A helical minibinder against a DUF7041 domain-containing protein

The target is a DUF7041 domain-containing protein from Clupeocephala, a group of bony fishes, and the sequence used here may represent just one domain of it.

Target sequence: MFEAADDGISSSAMWPRHAQPASVIASVKLPDFWQSDPAPWFQHVEALFHLRGVTEDDSKYYLVVAALDQQSTRRVMQLLRDPPPRAKYASIKELLLRRYSQSAAERADKLLSLPGLGDGSAVDLMDSMLSLLGSDEGGFLFPHIFVRQLPHPVRAALANSPRLAAGDFRGLAEEADRVLLTARRTSVQSVLADSRLLVPEDTDQAMVAGVSSRRRKSDLCFFHQRFGHKARRCVPPCAFETQGNARASAQ

Its binding site combines helices and loops. One part offers small and hydrophobic side chains alongside histidines and arginines, while another mixes phenylalanines with a run of basic residues. The binder is an 88-residue protein with three helices.

Starting binder: SEEEYERKLKKFMKIFEPIRKQNLKEFKEIAKIEDEEEREDRILELAEETFDLLLAILEFLGLPVSEEINKILNQLFEELYEDFEKAR

Modelled complex:
């Protein structure tokens, strides 16, 4: 239906001259609302609006309402009874996102509760973790959680990987899988060979096992109280800094 | 925003529990190491990795590192070390 109705005021801004035909809007059907993934659902729906030429605020609003089940409808019923005169779509989008979005804490808990690597690949683990992140990206948090799921030899091999600093998560997972494949083959061989070859030998820093006279003050943090100068981390307040060996690595 | 701070802090403490359980699993593996020096180095490495993770979680939750947070962190690491002593 191509009818730009003149509503008694010519050239009213309420009715753009190239308004959408009603039959186009009636043929658009959104997927059912994704209660567990509201942000991706809206990204998908907004792509559909763009693809199908749905531009009117009322049209977007009523299409979203039609996609809600009974439970979701009840949660936004107050808005449905008294919708704002403008920006109805933005209002229902904001309300649904607020009511159904997982918090950052809930996502972190789920990531930490993953079953770990097991006998699977690091790429599969990475894909599972990216699926849980949603729109948060995670940034600096993501590499810490991913690396903790790997066996210690693999973590040690990745410690200096440039992919870690660059945020190349897929490349990092592929590198982890290459190290895992080597470690699994070496493990088979080490059942037949000397186990001392499995442990990387670091330089001897244990020579520093001197007597700690700084226990006079019990105002040292956990790290410096127990590990002294070996510690690279510090939890204020801590008197160890009076010796001028504070570490500035908080990345 | 005092309610928001307390809610975020409660969530941080809830997230700590699975980290504590994962660390206990690693402590049991570290306890199998015969060389005392290597064992202590591995404990320090795990503790420092855990500290970096907890700081990242605090930043992700929008919790500033304050005097109260530092006191909590010191106490949590004492608890983690007690878990290690029990796993020996």
């Amino acid at each position: 239906m191509f009818e730009a109705a003149d509503d008694g005021i010519s050239s009213s801004a309420m009715w753009p001259r190239h308004a959408q035909p009603a039959s186009v809007i009636a043929s658009v059907k959104l997927p059912d609302f994704w209660q567990s993934d509201p942000a991706p659902w809206f990204q998908h729906v907004e792509a559909l609006f763009h693809l199908r030429g749905v531009t009117e605020d009322d049209s977007k609003y009523y299409l979203v309402v039609a996609a809600l089940d009974q439970q979701s409808t009840r949660r936004v019923m107050q808005l449905l009874r008294d919708p704002p005169p403008r920006a109805k779509y933005a209002s229902i989008k904001e309300l649904l996102l607020r009511r159904y979005s997982q918090s950052a804490a809930e996502r972190a808990d789920k990531l930490l509760s993953l079953p770990g690597l097991g006998d699977g690949s690091a790429v599969d683990l990475m894909d599972s973790m990216l699926s849980l992140l949603g729109s948060d990206e995670g940034g600096f948090l993501f590499p810490h959680i991913f690396v903790r799921q790997l066996p210690h030899p693999v973590r040690a091999a990745l410690a200096n990987s440039p992919r870690l600093a660059a945020g190349d998560f897929r490349g990092l997972a592929e590198e982890a899988d290459r190290v895992l494949l080597t470690a699994r083959r070496t493990s088979v061989q080490s059942v037949l060979a000397d186990s001392r070859l499995l442990v990387p030998e670091d330089t001897d820093q244990a020579m520093v096992a001197g007597v700690s006279s700084r226990r006079r003050k019990s105002d040292l943090c956990f790290f410096h109280q127990r590990f002294g100068h070996k510690a690279r981390r510090c939890v204020p307040p801590c008197a160890f800094e009076t010796q001028g060996n504070a570490r500035a690595s908080a990345q | 925003s005092e309610e928001e701070y307390e809610r975020k802090l409660k969530k941080f403490m809830k997230i700590f529990e699975p980290i504590r359980k994962q660390n206990l699993k690693e402590f049991k593996e570290i306890a199998k190491i015969e060389d005392e020096e290597e064992r202590e180095d591995r404990i320090l490495e795990l503790a420092e990795e855990t500290f970096d993770l907890l700081l990242a979680i605090l930043e992700f939750l929008g919790l500033p590192v304050s005097e109260e947070i530092n006191k909590i962190l010191n106490q949590l690491f004492e608890e983690l070390y007690e878990d290690f002593e029990k796993a020996r």

All structures and effects on binding described here come from computer prediction, and none from a laboratory test. Each mutant is built from and compared with the incumbent, the best design so far, and its substitutions are kept only if it takes that place. Residues numbered up to 88 belong to the binder unless stated otherwise, and higher numbers belong to the target.

The first mutant is E40Y/A47P/F77L. In helix 2, E40 only grazes the target's F227 and A47 rests against F223, while F77 in helix 3 packs on F222 and F223. Predicted binding is weaker, and no reliable pose emerges. Proline within a helix removes a backbone hydrogen bond, and leucine offers less surface than phenylalanine, so either could disturb the fit around F223.

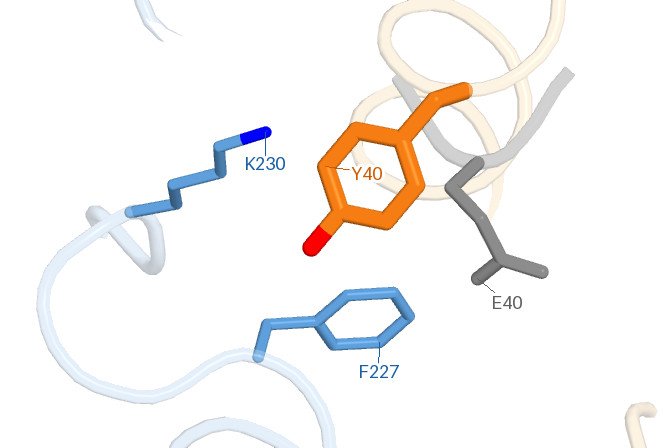
E40Y overlaid on the incumbent's pose near target F227 and K230, with the old side chain gray, the new one orange and target residues blue. Only one of the repeated predictions is pictured each time, with dashes for its possible hydrogen bonds; the text goes by what most predictions agree on, which may be fewer bonds.

T50F changes a helix 2 threonine that makes only slight contact with R148. The result is weaker predicted binding, with the binder's position left uncertain. So light a contact explains little, though there may be no room here for a ring.

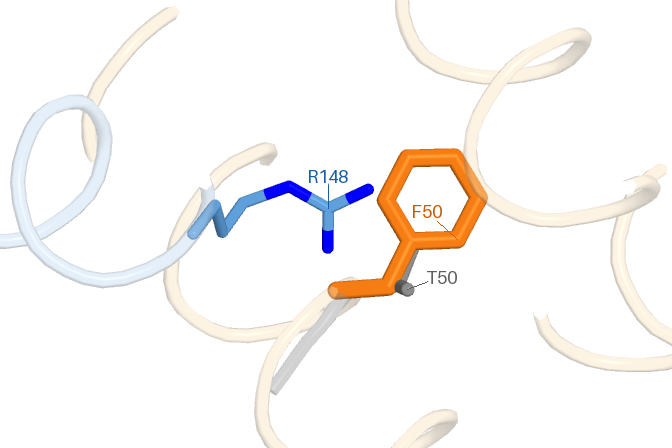
T50F overlaid on the incumbent's pose near target R148.

E38Y/E48A/L53A also falls within helix 2. E38 has no lasting contact with the target, E48 lies against F223, R232 and R233 and hydrogen bonds to the backbone of R232, and L53 packs on R148. Predicted binding is much weaker, and the complex cannot be modelled with confidence. The alanines probably strip away useful packing, along with an acidic group well placed among arginines.

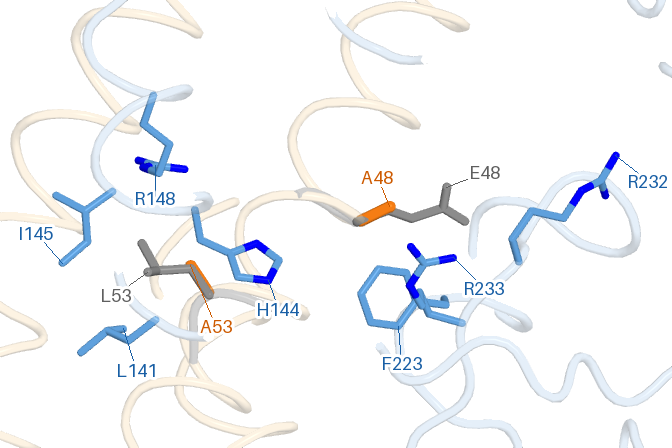
E48A and L53A overlaid on the incumbent's pose, with target residues including R148, F223, R232 and R233.

N23D/E45D/Y81W touches every helix. N23 in helix 1 hydrogen bonds to R148, E45 does so to H152, and Y81 in helix 3 lies on F222 and R226. Predicted binding is essentially unchanged, so the incumbent stays. In a shifted pose, D23 forms a salt bridge with R148, D45 forms one with R232, and W81 extends its packing to F227. E48 gains a hydrogen bond to the backbone of R233, but A47 leaves F223. The gains and losses may simply cancel.

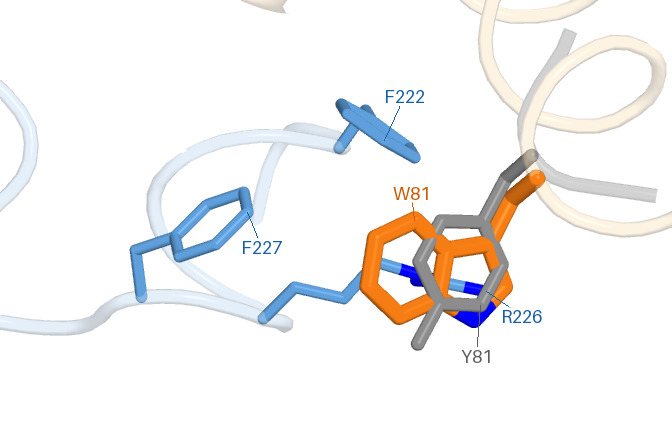
Y81W beside target F222, R226 and F227.

In E26Q/L46F/Y81F, the original residues are a helix 1 glutamate paired with R155, a leucine that brushes R148, and the tyrosine on F222 and R226. This mutant has weaker predicted binding and no dependable pose. Glutamine cannot preserve the salt bridge, which is one plausible cost, but the added bulk at 46 or the missing hydroxyl at 81 may also matter.

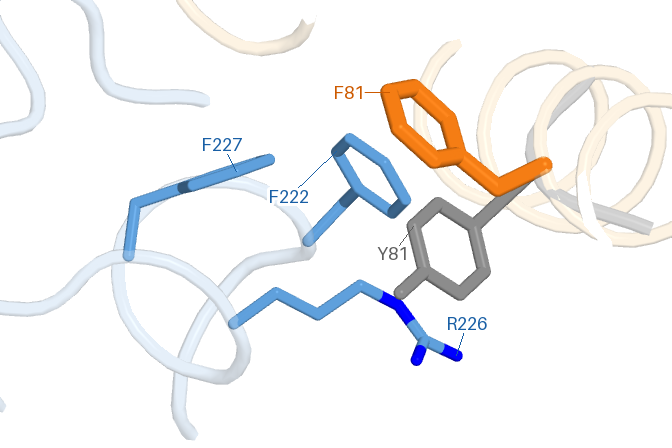
Y81F overlaid on the incumbent's pose near target F222, R226 and F227.

L44D/F51M/L53V alters the hydrophobic face of helix 2. L44 packs on F227, K230 and A231, F51 on F223, R233 and V235, and L53 on R148. Predicted binding becomes far weaker, and the binder finds no convincing placement. A likely reason is lost nonpolar contact, since a charge replaces one leucine, a shorter side chain replaces the other, and a flexible chain replaces the ring.

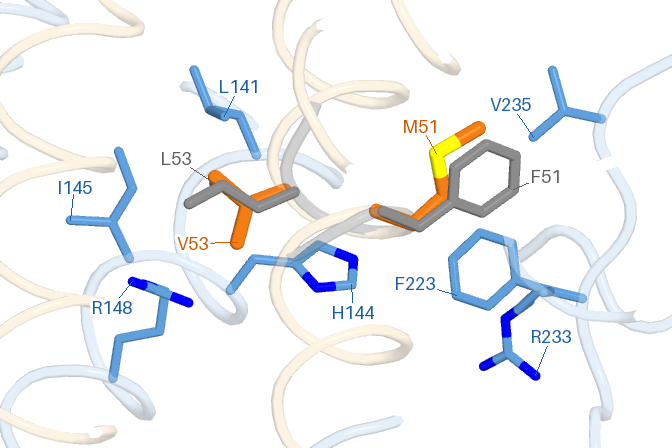
F51M and L53V overlaid on the incumbent's pose, with target residues including R148, F223, R233 and V235.

Next comes N23D/E49K/N70Y. N23 supplies the hydrogen bond to R148, E49 forms a salt bridge with R155, and N70 in helix 3 sits against V235 and P236. Predicted binding is weaker. The binder adopts a different pose, in which Y70 still meets V235 and P236 but neither D23 nor K49 holds a steady contact. Because N23D was tolerated in an earlier combination, the lysine facing R155 is a more natural suspect, although the tyrosine cannot be excluded.

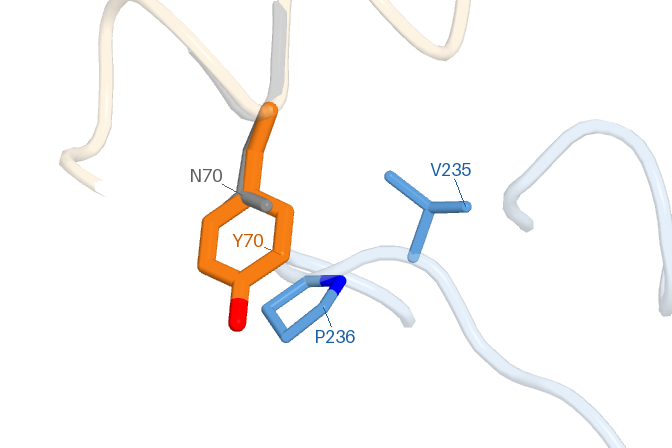
N70Y beside target V235 and P236, with the earlier binder overlaid on the mutant's pose.

E26M/E37R/N70D replaces the other partner of R155, a glutamate that skims K230, and the asparagine against V235 and P236. The prediction is for weaker binding, without a trustworthy pose. Methionine gives up a salt bridge and aspartate brings charge to a nonpolar patch, and either might account for the decline.

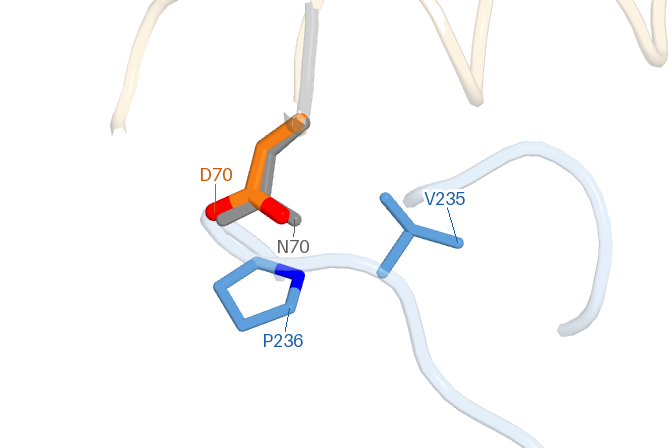
N70D overlaid on the incumbent's pose near target V235 and P236.

E78N acts on a helix 3 glutamate that forms a salt bridge with R226. Predicted binding stays about level, and the substitution is not kept. The pose shifts, leaving N78 in only faint contact with F222 and R226. This salt bridge appears dispensable, perhaps because water competes well for an exposed charge pair.

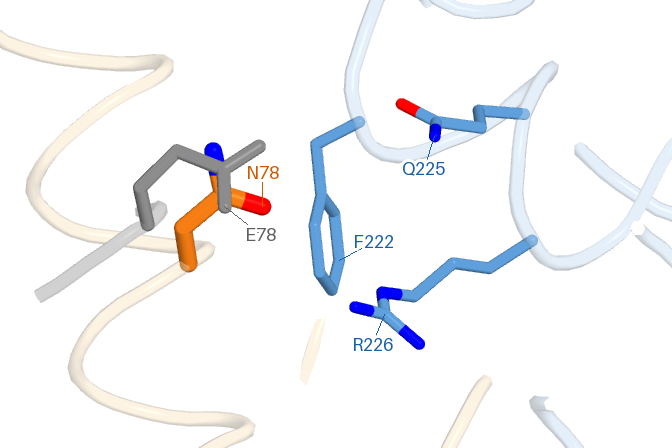
E78N beside target F222, Q225 and R226.

E48R reverses the charge of the residue that lies against F223, R232 and R233 and bonds to the backbone of R232. Here predicted binding is weaker. R48 still packs on both arginines and finds a hydrogen bond to the backbone of K230, but it loses F223 and puts its positive charge close to theirs. Repulsion is the likely cause, and this single substitution supports the value of an acid at 48.

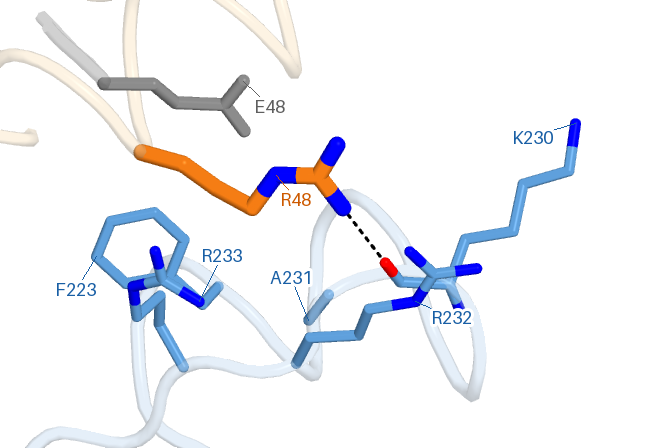
E48R among target F223, K230, A231, R232 and R233.

N74Q lengthens a helix 3 amide that packs on C221 and V235 and hydrogen bonds to the backbone of F222. There is no appreciable change in predicted binding, and the incumbent remains. Q74 retains the hydrogen bond and C221 while trading V235 for packing on F222, so either amide seems able to do the job.

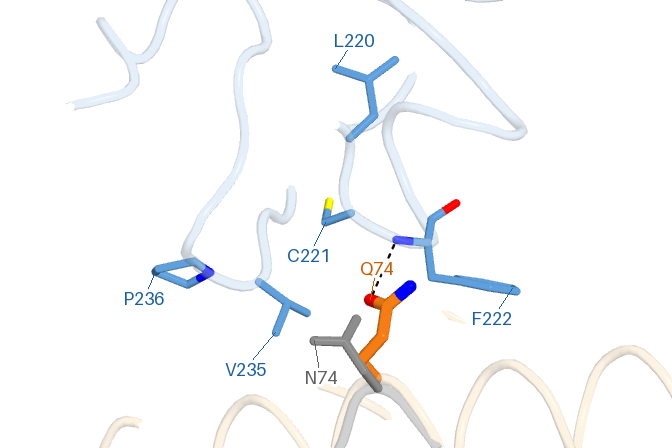
N74Q beside target residues including C221, F222 and V235.

In E40S/L61K/F77V, E40 starts at the fringe of F227, L61 against A105, and F77 against F222 and F223. Predicted binding comes out weaker. As the pose shifts, S40 stays marginal, K61 makes no stable contact, and V77 reaches only F222. E59 also leaves F140, while E48 gains a bond to the backbone of R233. Reduced hydrophobic packing at 61 and 77 probably outweighs that gain.

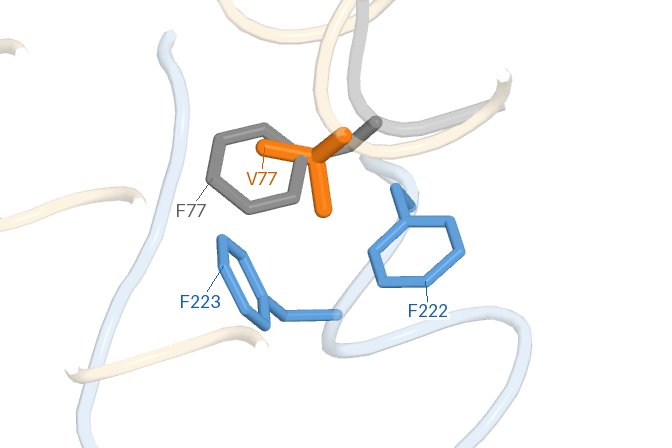
F77V beside target F222 and F223, with the earlier binder overlaid on the mutant's pose.

I15F/E37R/E40D changes residues with only glancing contacts: I15 in helix 1 with L112, E37 with K230, and E40 with F227. Predicted binding is much stronger, and this mutant becomes the incumbent. F15 packs on A108, D109 and L112, and I57 now reaches L112 too, whereas R37 and D40 remain peripheral. The ring probably fills space along the target helix that isoleucine left open, although no mutant tests it alone.

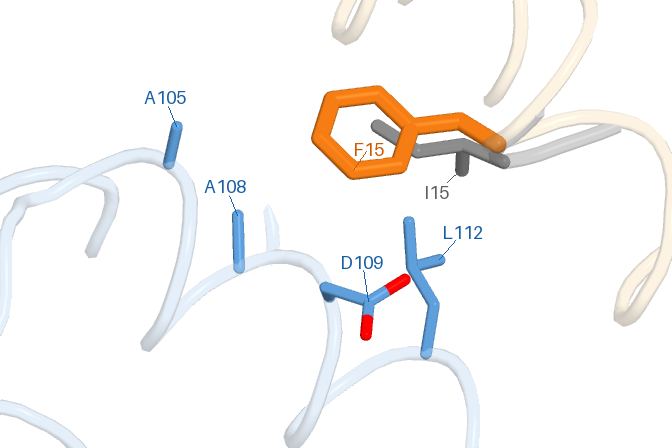
I15F beside target A105, A108, D109 and L112.

L44V/E49Y/F60H is made on this new background. L44 packs on F227, K230 and A231, E49 pairs with R155, and F60 covers A104, A105, A108, G138, F140 and L141. Far weaker binding is predicted, and no pose is well supported. The combination shortens a hydrophobic contact, removes a salt bridge and puts a polar ring on a nonpolar surface, so the damage may be spread along helix 2.

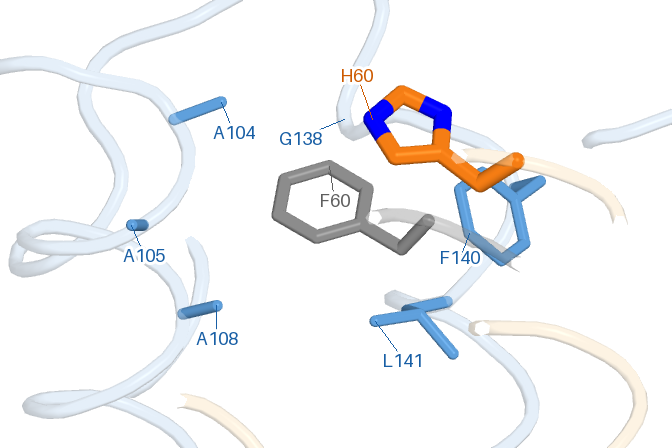
F60H near target A104, A105, A108, G138, F140 and L141.

L44M/E48W/F51K replaces the helix 2 residues that together lie across F223, F227, V235 and the stretch from K230 to R233. Predicted binding is a great deal weaker, with the arrangement of the complex unresolved. Tryptophan removes the acid beside R232 and R233, and lysine puts a positive charge where a ring lay against R233. Both plausibly clash with the chemistry of this basic loop.

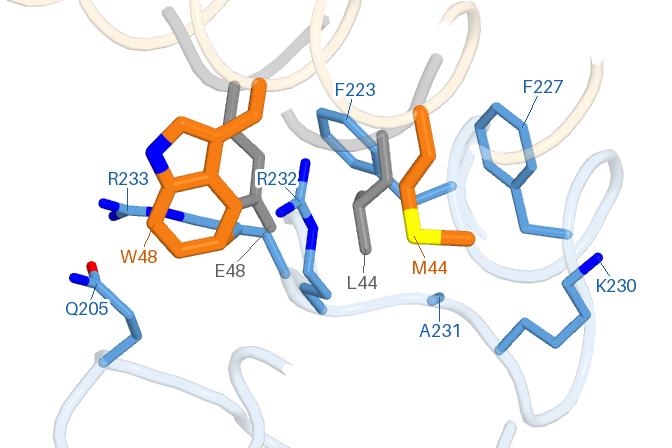
L44M and E48W with target residues including F223, F227, K230, R232 and R233.

R37I/A47I/A56V changes an arginine that just reaches K230 and the alanines resting on F223 and F140. The outcome is much weaker predicted binding. I37 has no steady contact, yet I47 packs on F222 and F223, and V56 on F140, L141 and H144. N70 gains a bond to the backbone of P236 and E78 meets F222, while L53 loses H144. These mostly added contacts do not explain the result. Side chains branched at the beta carbon suit helices less well than alanine, and may also crowd the interface.

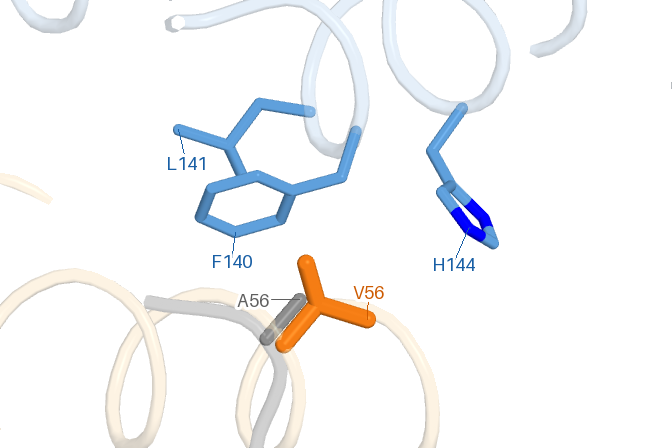
A56V beside target F140, L141 and H144.

R37E/E45D/L53F restores the original residue at 37, where arginine grazes K230, and also changes E45, bonded to H152, and L53, packed on H144 and R148. Predicted binding is stronger, making this the incumbent. In a shifted pose, E37 forms a salt bridge with K230, D45 forms one with R232, and F53 spans L112, H144, I145 and R148. E78 gains F222, although I57 loses L112 and F60 loses G138. The broader packing and the charge pair at 37 are both plausible contributors. Smaller residues at 53 appeared only in weaker mutants, whereas E45D was earlier part of a neutral one.

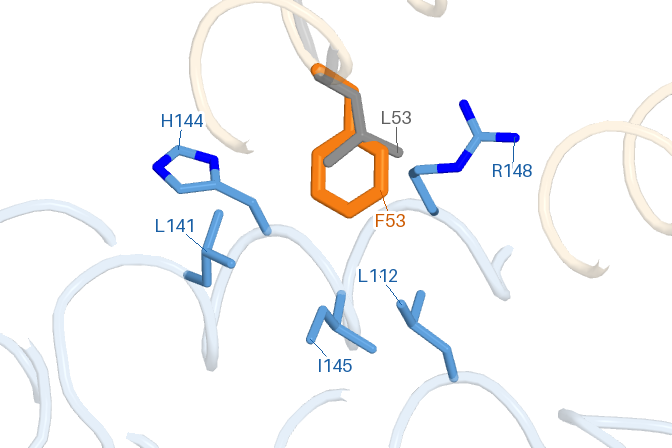
L53F among target L112, L141, H144, I145 and R148, with the earlier binder overlaid on the mutant's pose.

A56L enlarges an alanine that now only brushes F140 and L141. With this substitution predicted binding is stronger, and it is kept. L56 packs on H144, and E48 adds a hydrogen bond to the backbone of R233. Leucine probably bridges a gap while suiting the helix. Valine also reached H144, so contact alone is no guarantee, but it has a different shape and came with other substitutions on an earlier background.

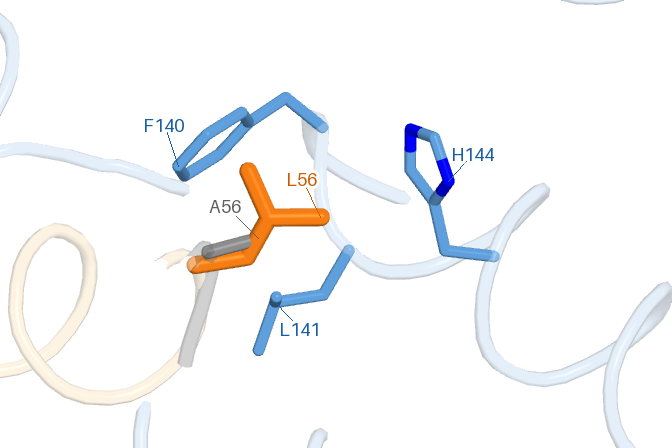
A56L beside target F140, L141 and H144.

This last mutant is the best overall. It differs from the start by I15F/E40D/E45D/L53F/A56L, its interface is modelled with confidence, and its predicted binding is far stronger than that of the starting design.

Final binder: SEEEYERKLKKFMKFFEPIRKQNLKEFKEIAKIEDEEERDDRILDLAEETFDFLLLILEFLGLPVSEEINKILNQLFEELYEDFEKAR

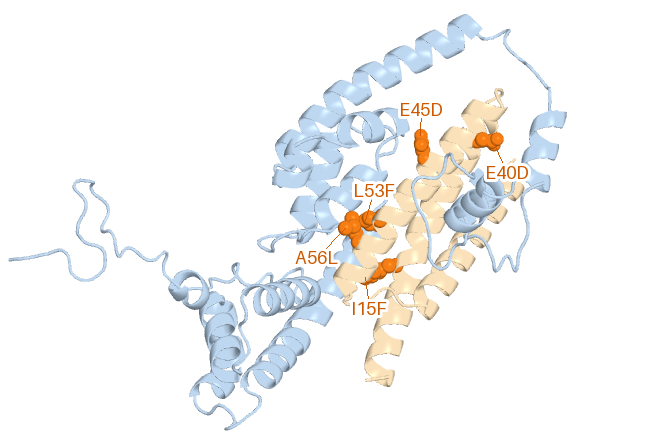
The final complex, with the target pale blue, the binder pale orange and side chains that differ from the start as orange spheres.

The predictions favor a binder that covers both hydrophobic regions of this site. Over the target surface running from A104 to L112 and from L141 to I145, they favor aromatic rings at 15, 53 and 60 and leucine at 56. Around F222, F223, F227 and V235, they favor keeping L44, F51 and F77, with alanine at 47 and an aromatic residue at 81. Most of these preferences are inferred from combined substitutions, and only the gain at 56 is isolated.

Acidic side chains complement the target's basic residues: E26 and E49 face R155, E37 and D41 face K230, and E48 and D52 lie by the R232 and R233 loop. N23 bonds to R148, and D45 bonds to H152 in the final model. Position 74 accepts either amide, and the charge at 78 appears optional. The predictions argue against positive charge at 48 and a bulky ring at 50. Less directly, they discourage removing the acids that face R155, shrinking or charging the hydrophobic contacts, and placing proline or beta-branched residues at the alanine positions of helix 2.